Researcher: The target is phosphoribosyl-AMP cyclohydrolase from the Terrabacteria group: MKPNFKDGLLPAIIIEEKTNDVLMLAYMNEESYQKTLETGKTWFYSRSRQRLWNKGETSGHCQKVKRIVTDCDKDTLLITVEQTGPACHTGKHSCFFNVII

The starting minibinder is: SNLHEVAALFDALVRRMKEAVEKFKQGKISAKELERIMEELMKYAEENAGPDADSADYNELGDSLEDMVAAAIREKLQ

The two are predicted to dock like this:
């Protein structure tokens, strides 16, 4: 079974295996998805800079893939990872920290 | 779309970071100053990228700058 990349990018929701915390949202195209499968680490596609990137490649704040599922329409990815260090550029564990209610 | 404007800003900040890395390699600034410059560039990005940049864009930029700093410090310690 394959995700549906016919319209380009898919959002990828990254959750932490041990806590079930949602860590971040980013995007994958077919190439970054294949790199993720091949390396066992998350690879994303940057919409603004139009290039692949491997989360934490040099810094070591990487994401080892444990599970990948897709939604009912196969157009969103839910990826379970083992996170090393913070997932957010702010230095926080998760990017989802601003409370509205 | 305004994603081109985000890309142009982020590319300019990467160039600024590359210049700081060269000064660090030349011994003109310390590792502490290099890390402070990285933090200042991220703050500038957050303040100036506009509404079309999202958290994924900032995470990609931050990851790139952090990788550049880590690589530079590692090379100097050899």
């Amino acid at each position: 079974m394959k995700p549906n990349f016919k319209d380009g990018l898919l959002p990828a929701i990254i959750i932490e295996e041990k806590t079930n915390d949602v860590l971040m949202l980013a995007y994958m195209n077919e190439e970054s998805y294949q790199k993720t499968l091949e390396t066992g680490k998350t690879w994303f596609y940057s919409r603004s800079r139009q290039r692949l990137w491997n989360k934490g490649e040099t810094s070591g704040h990487c994401q080892k893939v444990k599970r990948i599922v897709t939604d009912c329409d196969k157009d969103t990815l839910l990826i379970t990872v083992e996170q090393t260090g913070p997932a957010c550029h702010t230095g926080k564990h998760s990017c989802f920290f601003n409370v509205i209610i | 779309s305004n994603l081109h404007e985000v890309a142009a800003l982020f590319d300019a900040l990467v160039r600024r970071m590359k210049e700081a890395v060269e000064k660090f390699k030349q011994g003109k600034i310390s590792a502490k100053e290099l890390e402070r410059i990285m933090e200042e560039l991220m703050k500038y990005a957050e303040e100036n990228a506009g509404p079309d940049a999202d958290s994924a864009d900032y995470n990609e930029l931050g990851d790139s700058l952090e990788d550049m700093v880590a690589a530079a410090i590692r090379e100097k310690l050899q």

Modeller: Every structure and binding outcome here is a prediction, with no measurement behind it.

Researcher: Binder Asp54 forms a salt bridge with target Arg47, and binder Asn59 hydrogen-bonds to the target's His89 backbone. What about tyrosine in place of Asp54 and threonine in place of Asn59?

Modeller: The predicted effect is negative. Tyrosine rests against target Arg47 and threonine against Met24. Losing both polar interactions may outweigh this packing.

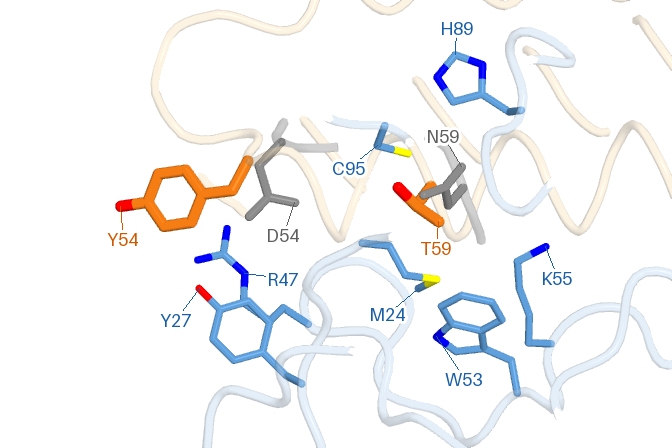
Tyrosine at 54 and threonine at 59 near target Arg47, Met24 and His89, with old side chains gray, new ones orange and target residues blue. Here and below, any dashes link polar atoms that lie close in one sampled model; the description keeps to bonds found in a majority of the models.

Researcher: And threonine in place of Val6, which touches target Ser48, with serine in place of Ala70, which touches target Thr58?

Modeller: That is expected to hurt. Threonine only grazes target Ser48, and serine hardly reaches Ser59, suggesting that two small nonpolar contacts have weakened.

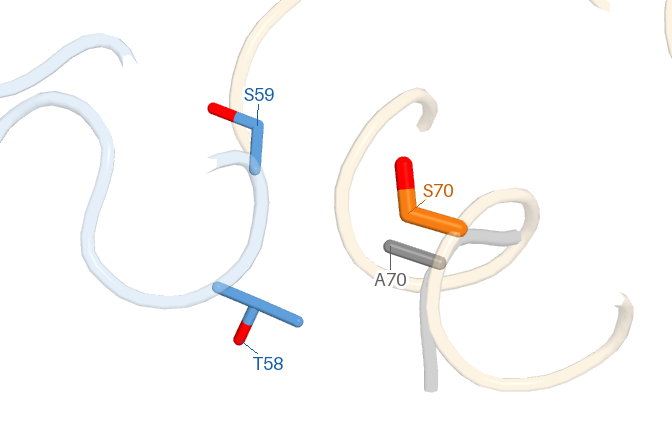
Serine in place of Ala70, beside target Thr58 and Ser59.

Researcher: Binder Val14 grazes target Arg49, while binder Ala56 sits against target Ala26 and Tyr27. What of threonine in place of Val14 and leucine in place of Ala56?

Modeller: This mutant is predicted to be severely damaging, with no reliable bound arrangement. Leucine might crowd the target's strand, but no contacts are available to confirm that.

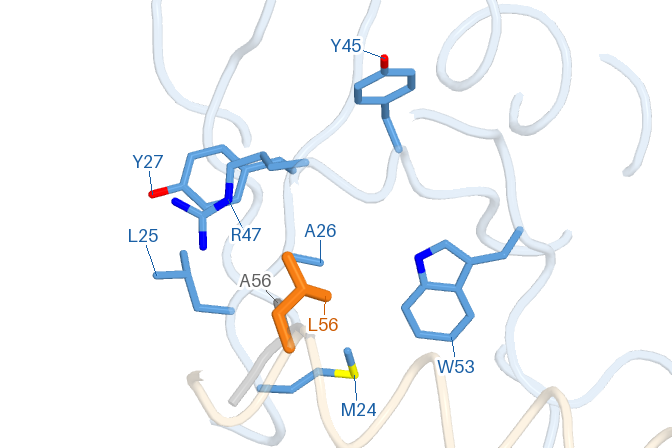
Leucine in place of Ala56, near target Ala26 and Tyr27.

Researcher: How about leucine in place of Asn59, the backbone partner of target His89?

Modeller: It is expected to help, and this mutant becomes the template for further replacements. Leucine nestles among target Met24, Cys88, His89 and Cys95. Covering this sulfur-rich, largely nonpolar patch probably repays the lost hydrogen bond.

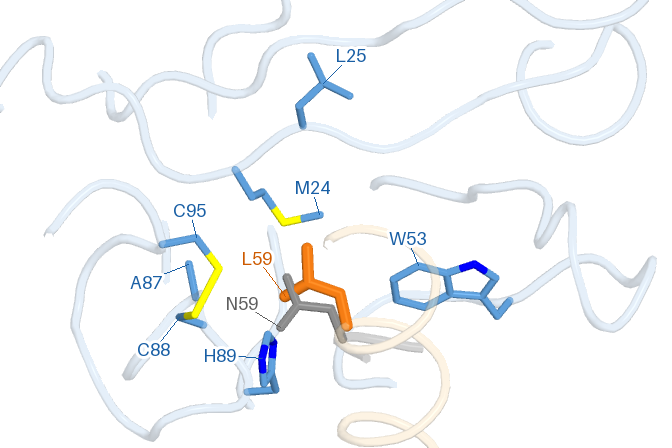
Leucine in place of Asn59, with target Met24, Cys88, His89 and Cys95.

Researcher: What about tyrosine in place of Val14, at the fringe of target Arg49, and tyrosine in place of Glu66, which hydrogen-bonds to target His61?

Modeller: The predicted effect is strongly negative. The binder cannot be placed with confidence, so whether either ring is too bulky remains unclear.

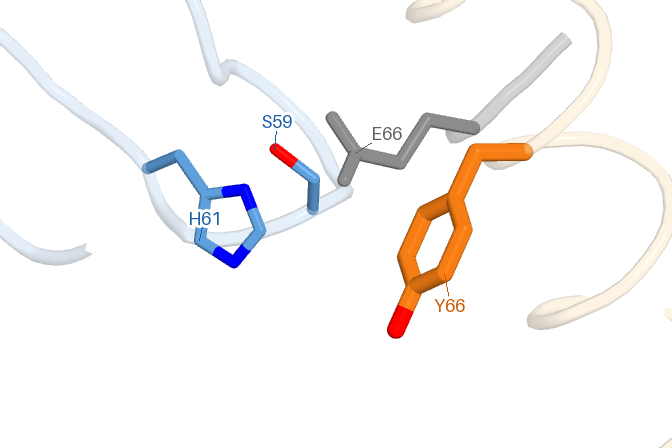
Tyrosine in place of Glu66, near target Ser59 and His61.

Researcher: Consider phenylalanine in place of Leu61, asparagine in place of Asp67 and proline in place of Ala70. Leu61 skims target Arg49, Asp67 hydrogen-bonds to the backbone of target Thr58 and Ser59, and Ala70 touches both.

Modeller: Together they are expected to hurt badly, and no dependable complex emerges. Proline may disrupt the binder's third helix, though its effect is not isolated.

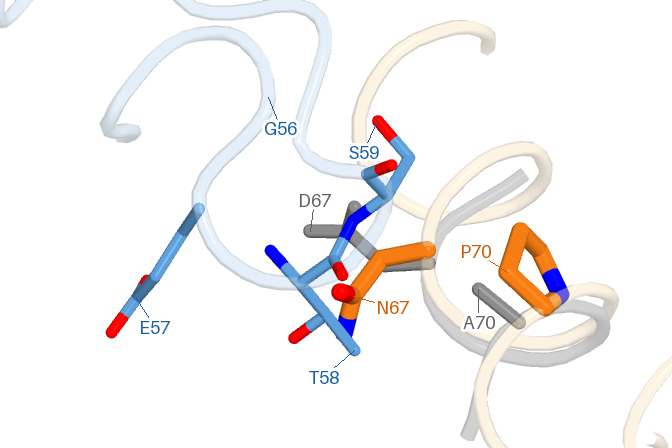
Asparagine at 67 and proline at 70, overlaid on the template's pose beside target Gly56 through Ser59.

Researcher: Binder Glu60 forms salt bridges with target Arg49 and Arg51 and lies against Ser46 and Trp53. What does glutamine in place of Glu60 do?

Modeller: Here it is predicted to be damaging. Glutamine still touches target Ser46 and Trp53 and hydrogen-bonds to Arg49, but both salt bridges disappear, probably leaving the arginines short of negative charge.

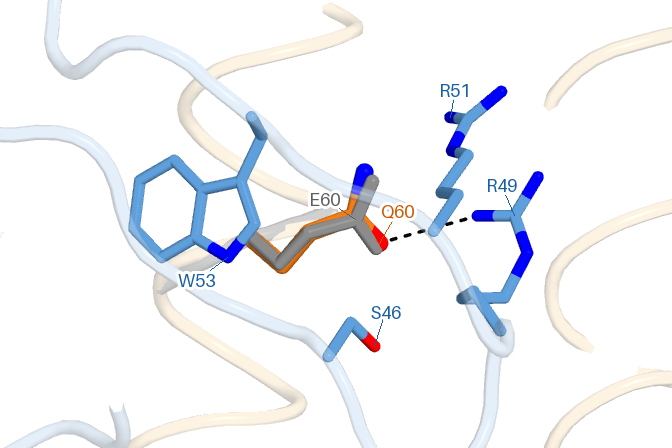
Glutamine in place of Glu60, among target Ser46, Arg49, Arg51 and Trp53.

Researcher: And glutamate in place of Ser64, with asparagine in place of Asp67? The serine scarcely reaches those arginines, and the aspartate holds the target's backbone near its Glu57.

Modeller: The predicted effect is positive, and both enter the template. Glutamate pairs with target Arg49 and Arg51. Asparagine keeps the backbone bonds to target Thr58 and Ser59 while presumably easing repulsion from Glu57. Either or both could account for the gain.

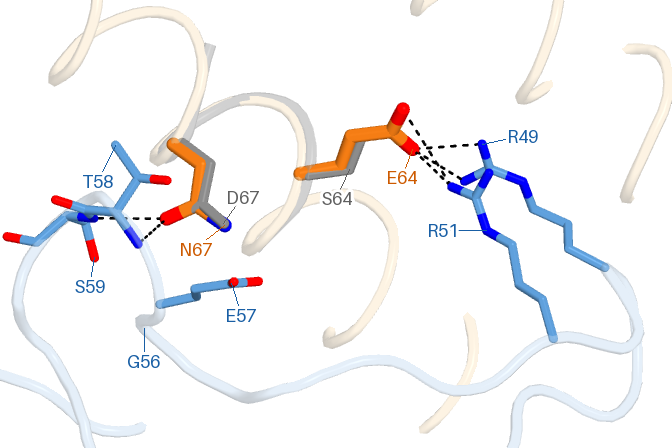
Glutamate at 64 and asparagine at 67, with target Arg49, Arg51, Glu57, Thr58 and Ser59.

Researcher: Take isoleucine in place of Val6, glutamine in place of Glu60 and tyrosine in place of Ala70. On the target, Val6 meets Ser48, Glu60 the arginine pair, and Ala70 both Thr58 and Ser59.

Modeller: They are predicted to be tolerated, without gain, so the template stays. Isoleucine touches target Ser48, glutamine hydrogen-bonds to Arg49, and tyrosine leans on Ser59 and His61. Binder Glu64 may now make the charge at 60 dispensable.

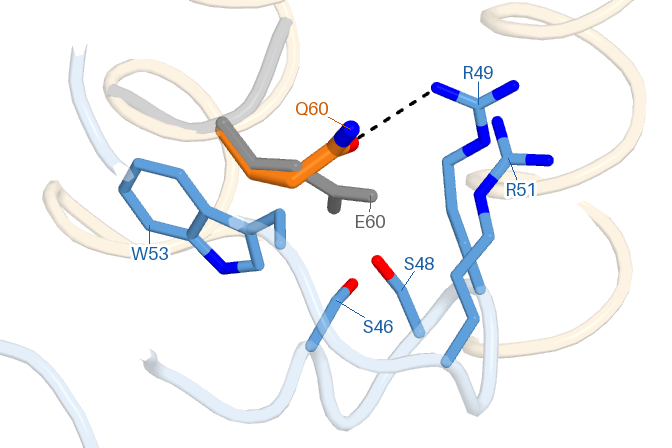
Glutamine in place of Glu60, near target Arg49, Arg51 and Trp53.

Researcher: What about glutamate in place of Asp57, which pairs with target Arg47 and hydrogen-bonds to Ser48?

Modeller: The predicted effect is neutral, and the template keeps aspartate. Both interactions survive, with an added bond to the target's Ser48 backbone, so either acid seems to fit.

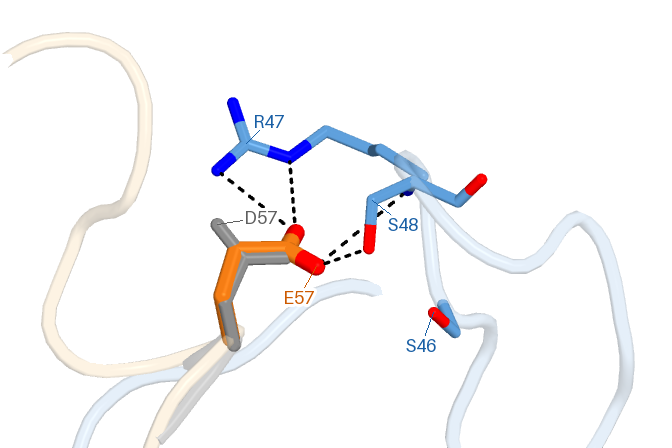
Glutamate in place of Asp57, beside target Arg47 and Ser48.

Researcher: And phenylalanine in place of Asn67, which bonds to the backbone of target Thr58 and Ser59?

Modeller: That is expected to hurt greatly. The ring touches target Thr58 but cannot supply those hydrogen bonds, a likely cause. Binder Asp57 also loses its salt bridge to target Arg47.

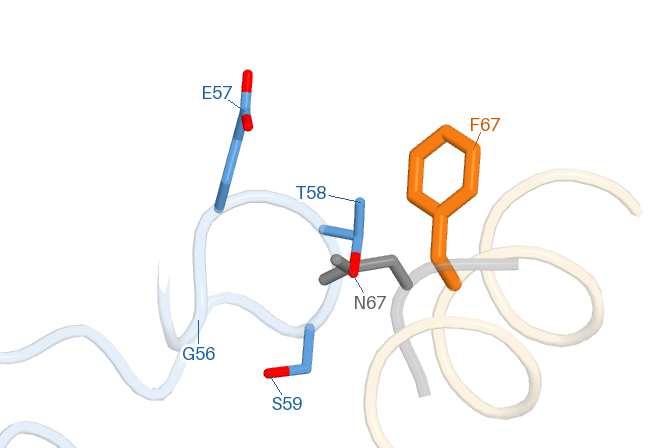
Phenylalanine in place of Asn67, by target Thr58 and Ser59.

Researcher: Binder Leu3 lies against target Arg47 and Ser48. How does phenylalanine in place of Leu3 fare?

Modeller: It is predicted to be damaging. The ring touches the same residues, so the contacts do not explain why.

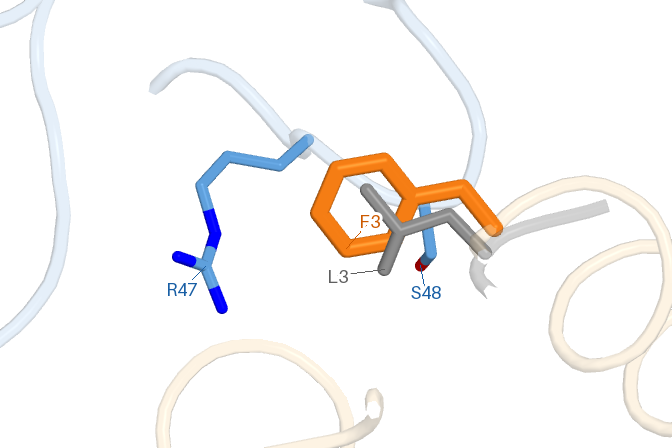
Phenylalanine in place of Leu3, with target Arg47 and Ser48.

Researcher: What of isoleucine in place of Val6, lysine in place of Glu47 and glutamine in place of Glu60? Val6 touches target Ser48, Glu47 has no stable target partner, and Glu60 bridges the arginine pair.

Modeller: The combination is predicted to be advantageous, and all three join the template. Isoleucine stays against target Ser48, lysine makes no lasting contact, and glutamine bonds to target Arg49 and touches Trp53. These contacts do not explain the gain, and no single replacement can take credit.

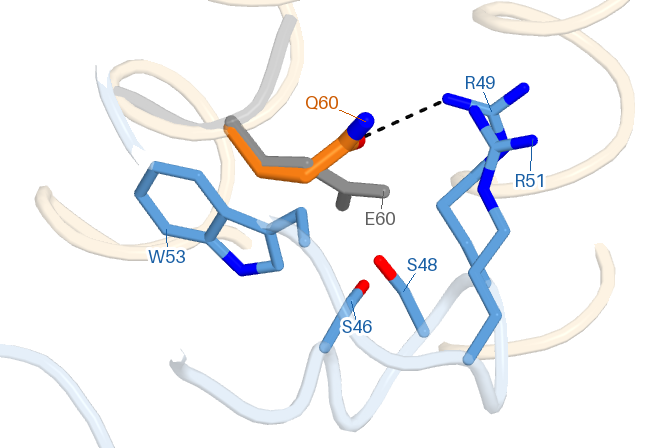
Glutamine in place of Glu60, alongside target Arg49, Arg51 and Trp53.

Researcher: How about threonine in place of Asp54, the salt-bridge partner of target Arg47, and tyrosine in place of Ala70, which sits on target Thr58 and Ser59?

Modeller: Little change is expected, and neither is kept. Threonine has no steady contact, while tyrosine meets target Ser59 and His61. New hydrogen bonds from binder Asn67 to that loop may help offset the lost bridge.

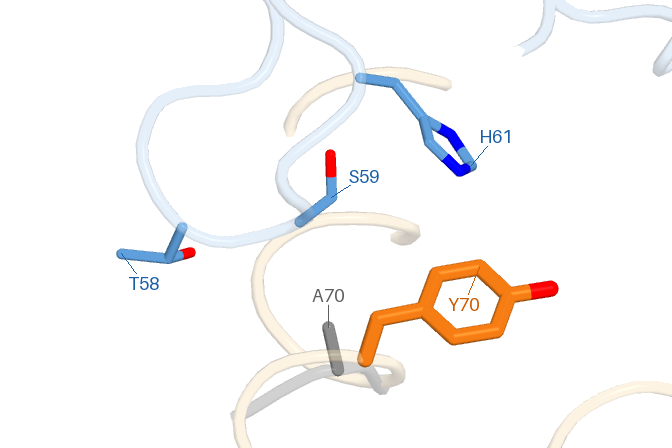
Tyrosine in place of Ala70, near target Thr58, Ser59 and His61.

Researcher: Suppose tyrosine in place of Ala70 comes instead with leucine in place of Met42, which rests on target His89?

Modeller: Then the predicted effect is negative. Leucine hardly reaches target His89, and tyrosine touches only Ser59. Thinner packing at either site could be responsible.

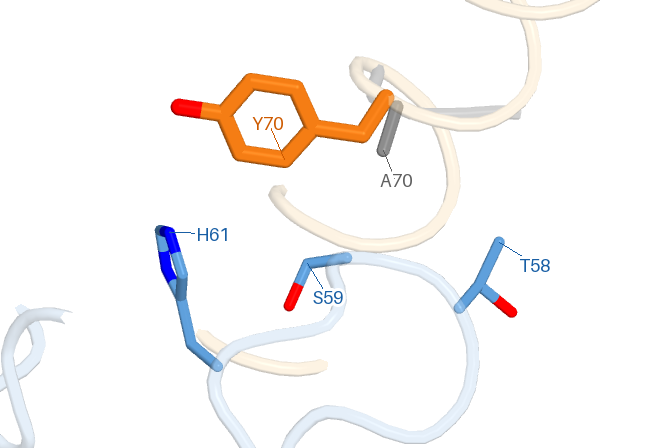
Tyrosine in place of Ala70, with target Thr58, Ser59 and His61.

Researcher: And tyrosine in place of Ala70 alone?

Modeller: It is expected to hurt. Of alanine's two target partners, it keeps Ser59 and loses Thr58, suggesting that a small side chain fits this loop better.

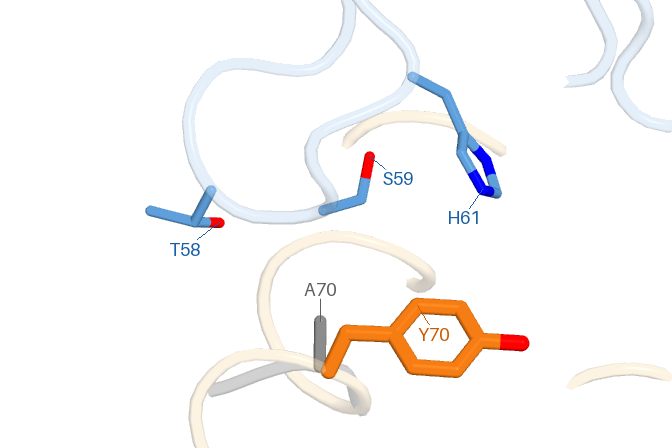
Tyrosine in place of Ala70, beside target Thr58, Ser59 and His61.

Researcher: What about asparagine in place of Leu59, aspartate in place of Asn67 and valine in place of Ala70? Leu59 covers the sulfur-rich patch, and the others meet target Thr58 and Ser59.

Modeller: This mutant is predicted to be damaging. Aspartate and valine preserve the loop contacts, while asparagine bonds to target His89 but leaves Met24, Cys88 and Cys95. That lost packing is a plausible contributor.

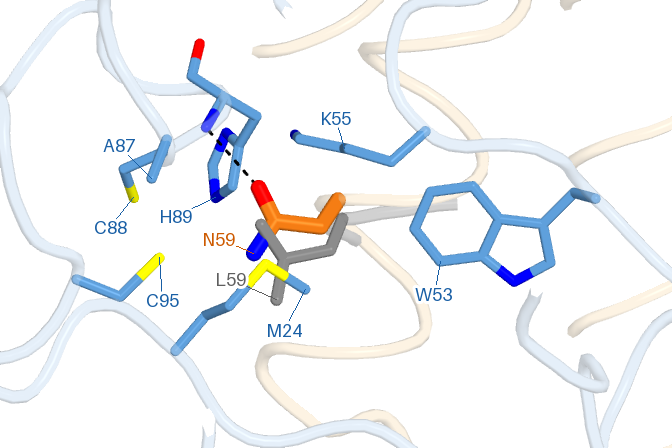
Asparagine in place of Leu59, among target Met24, Cys88, His89 and Cys95.

Researcher: And asparagine in place of Leu59 with serine in place of Glu66 and aspartate in place of Ala70? Glu66 hydrogen-bonds to target Ser59 and His61, on the loop Ala70 touches.

Modeller: The predicted effect is strongly negative. Asparagine again holds only target His89, serine and aspartate merely brush Ser59, and binder Glu46 loses its bond to His89. Weakening two regions at once may explain the severity.

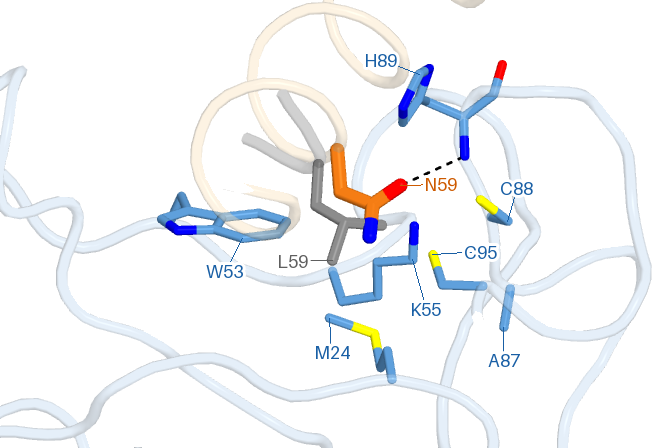
Asparagine in place of Leu59, near target Met24, Cys88, His89 and Cys95.

Researcher: Which design comes out best overall?

Modeller: The template carrying Ile6, Lys47, Leu59, Gln60, Glu64 and Asn67, predicted to be far better than the start, with a confidently modelled interface: SNLHEIAALFDALVRRMKEAVEKFKQGKISAKELERIMEELMKYAEKNAGPDADSADYLQLGDELENMVAAAIREKLQ

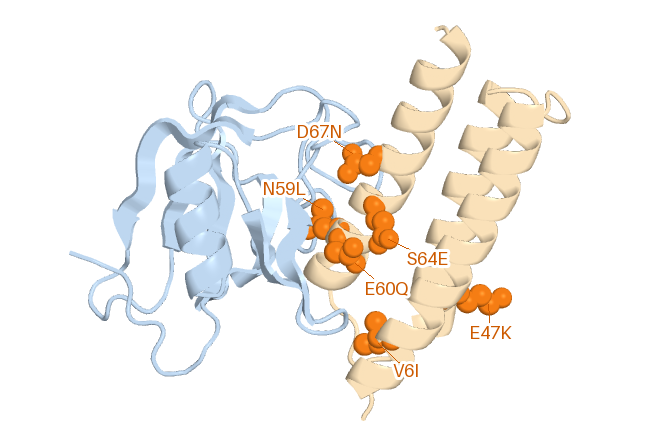
The whole final complex, with the target pale blue, the binder pale orange and side chains changed from the start as orange spheres.

Researcher: What does this target want from a binder?

Modeller: The predictions favor an interface carried mainly by the binder's third helix. It has leucine at 59 for the target's sulfur-rich patch, and an acid facing target Arg49 and Arg51, with glutamine at 60 acceptable in designs that have glutamate at 64. Along the target's Thr58 to His61 loop, they favor hydrogen-bonding side chains at binder positions 66 and 67, and alanine at 70.

In support, binder Asp54 and Asp57 pair with target Arg47, Leu3 lies against it, Ala56 meets target Tyr27, and Met42 rests on target His89. The predictions argue against aromatic rings at 3 and 67, tyrosine at 70 and asparagine at 59. Less certainly, since they come with other replacements, they also disfavor bulk at 56 and proline at 70.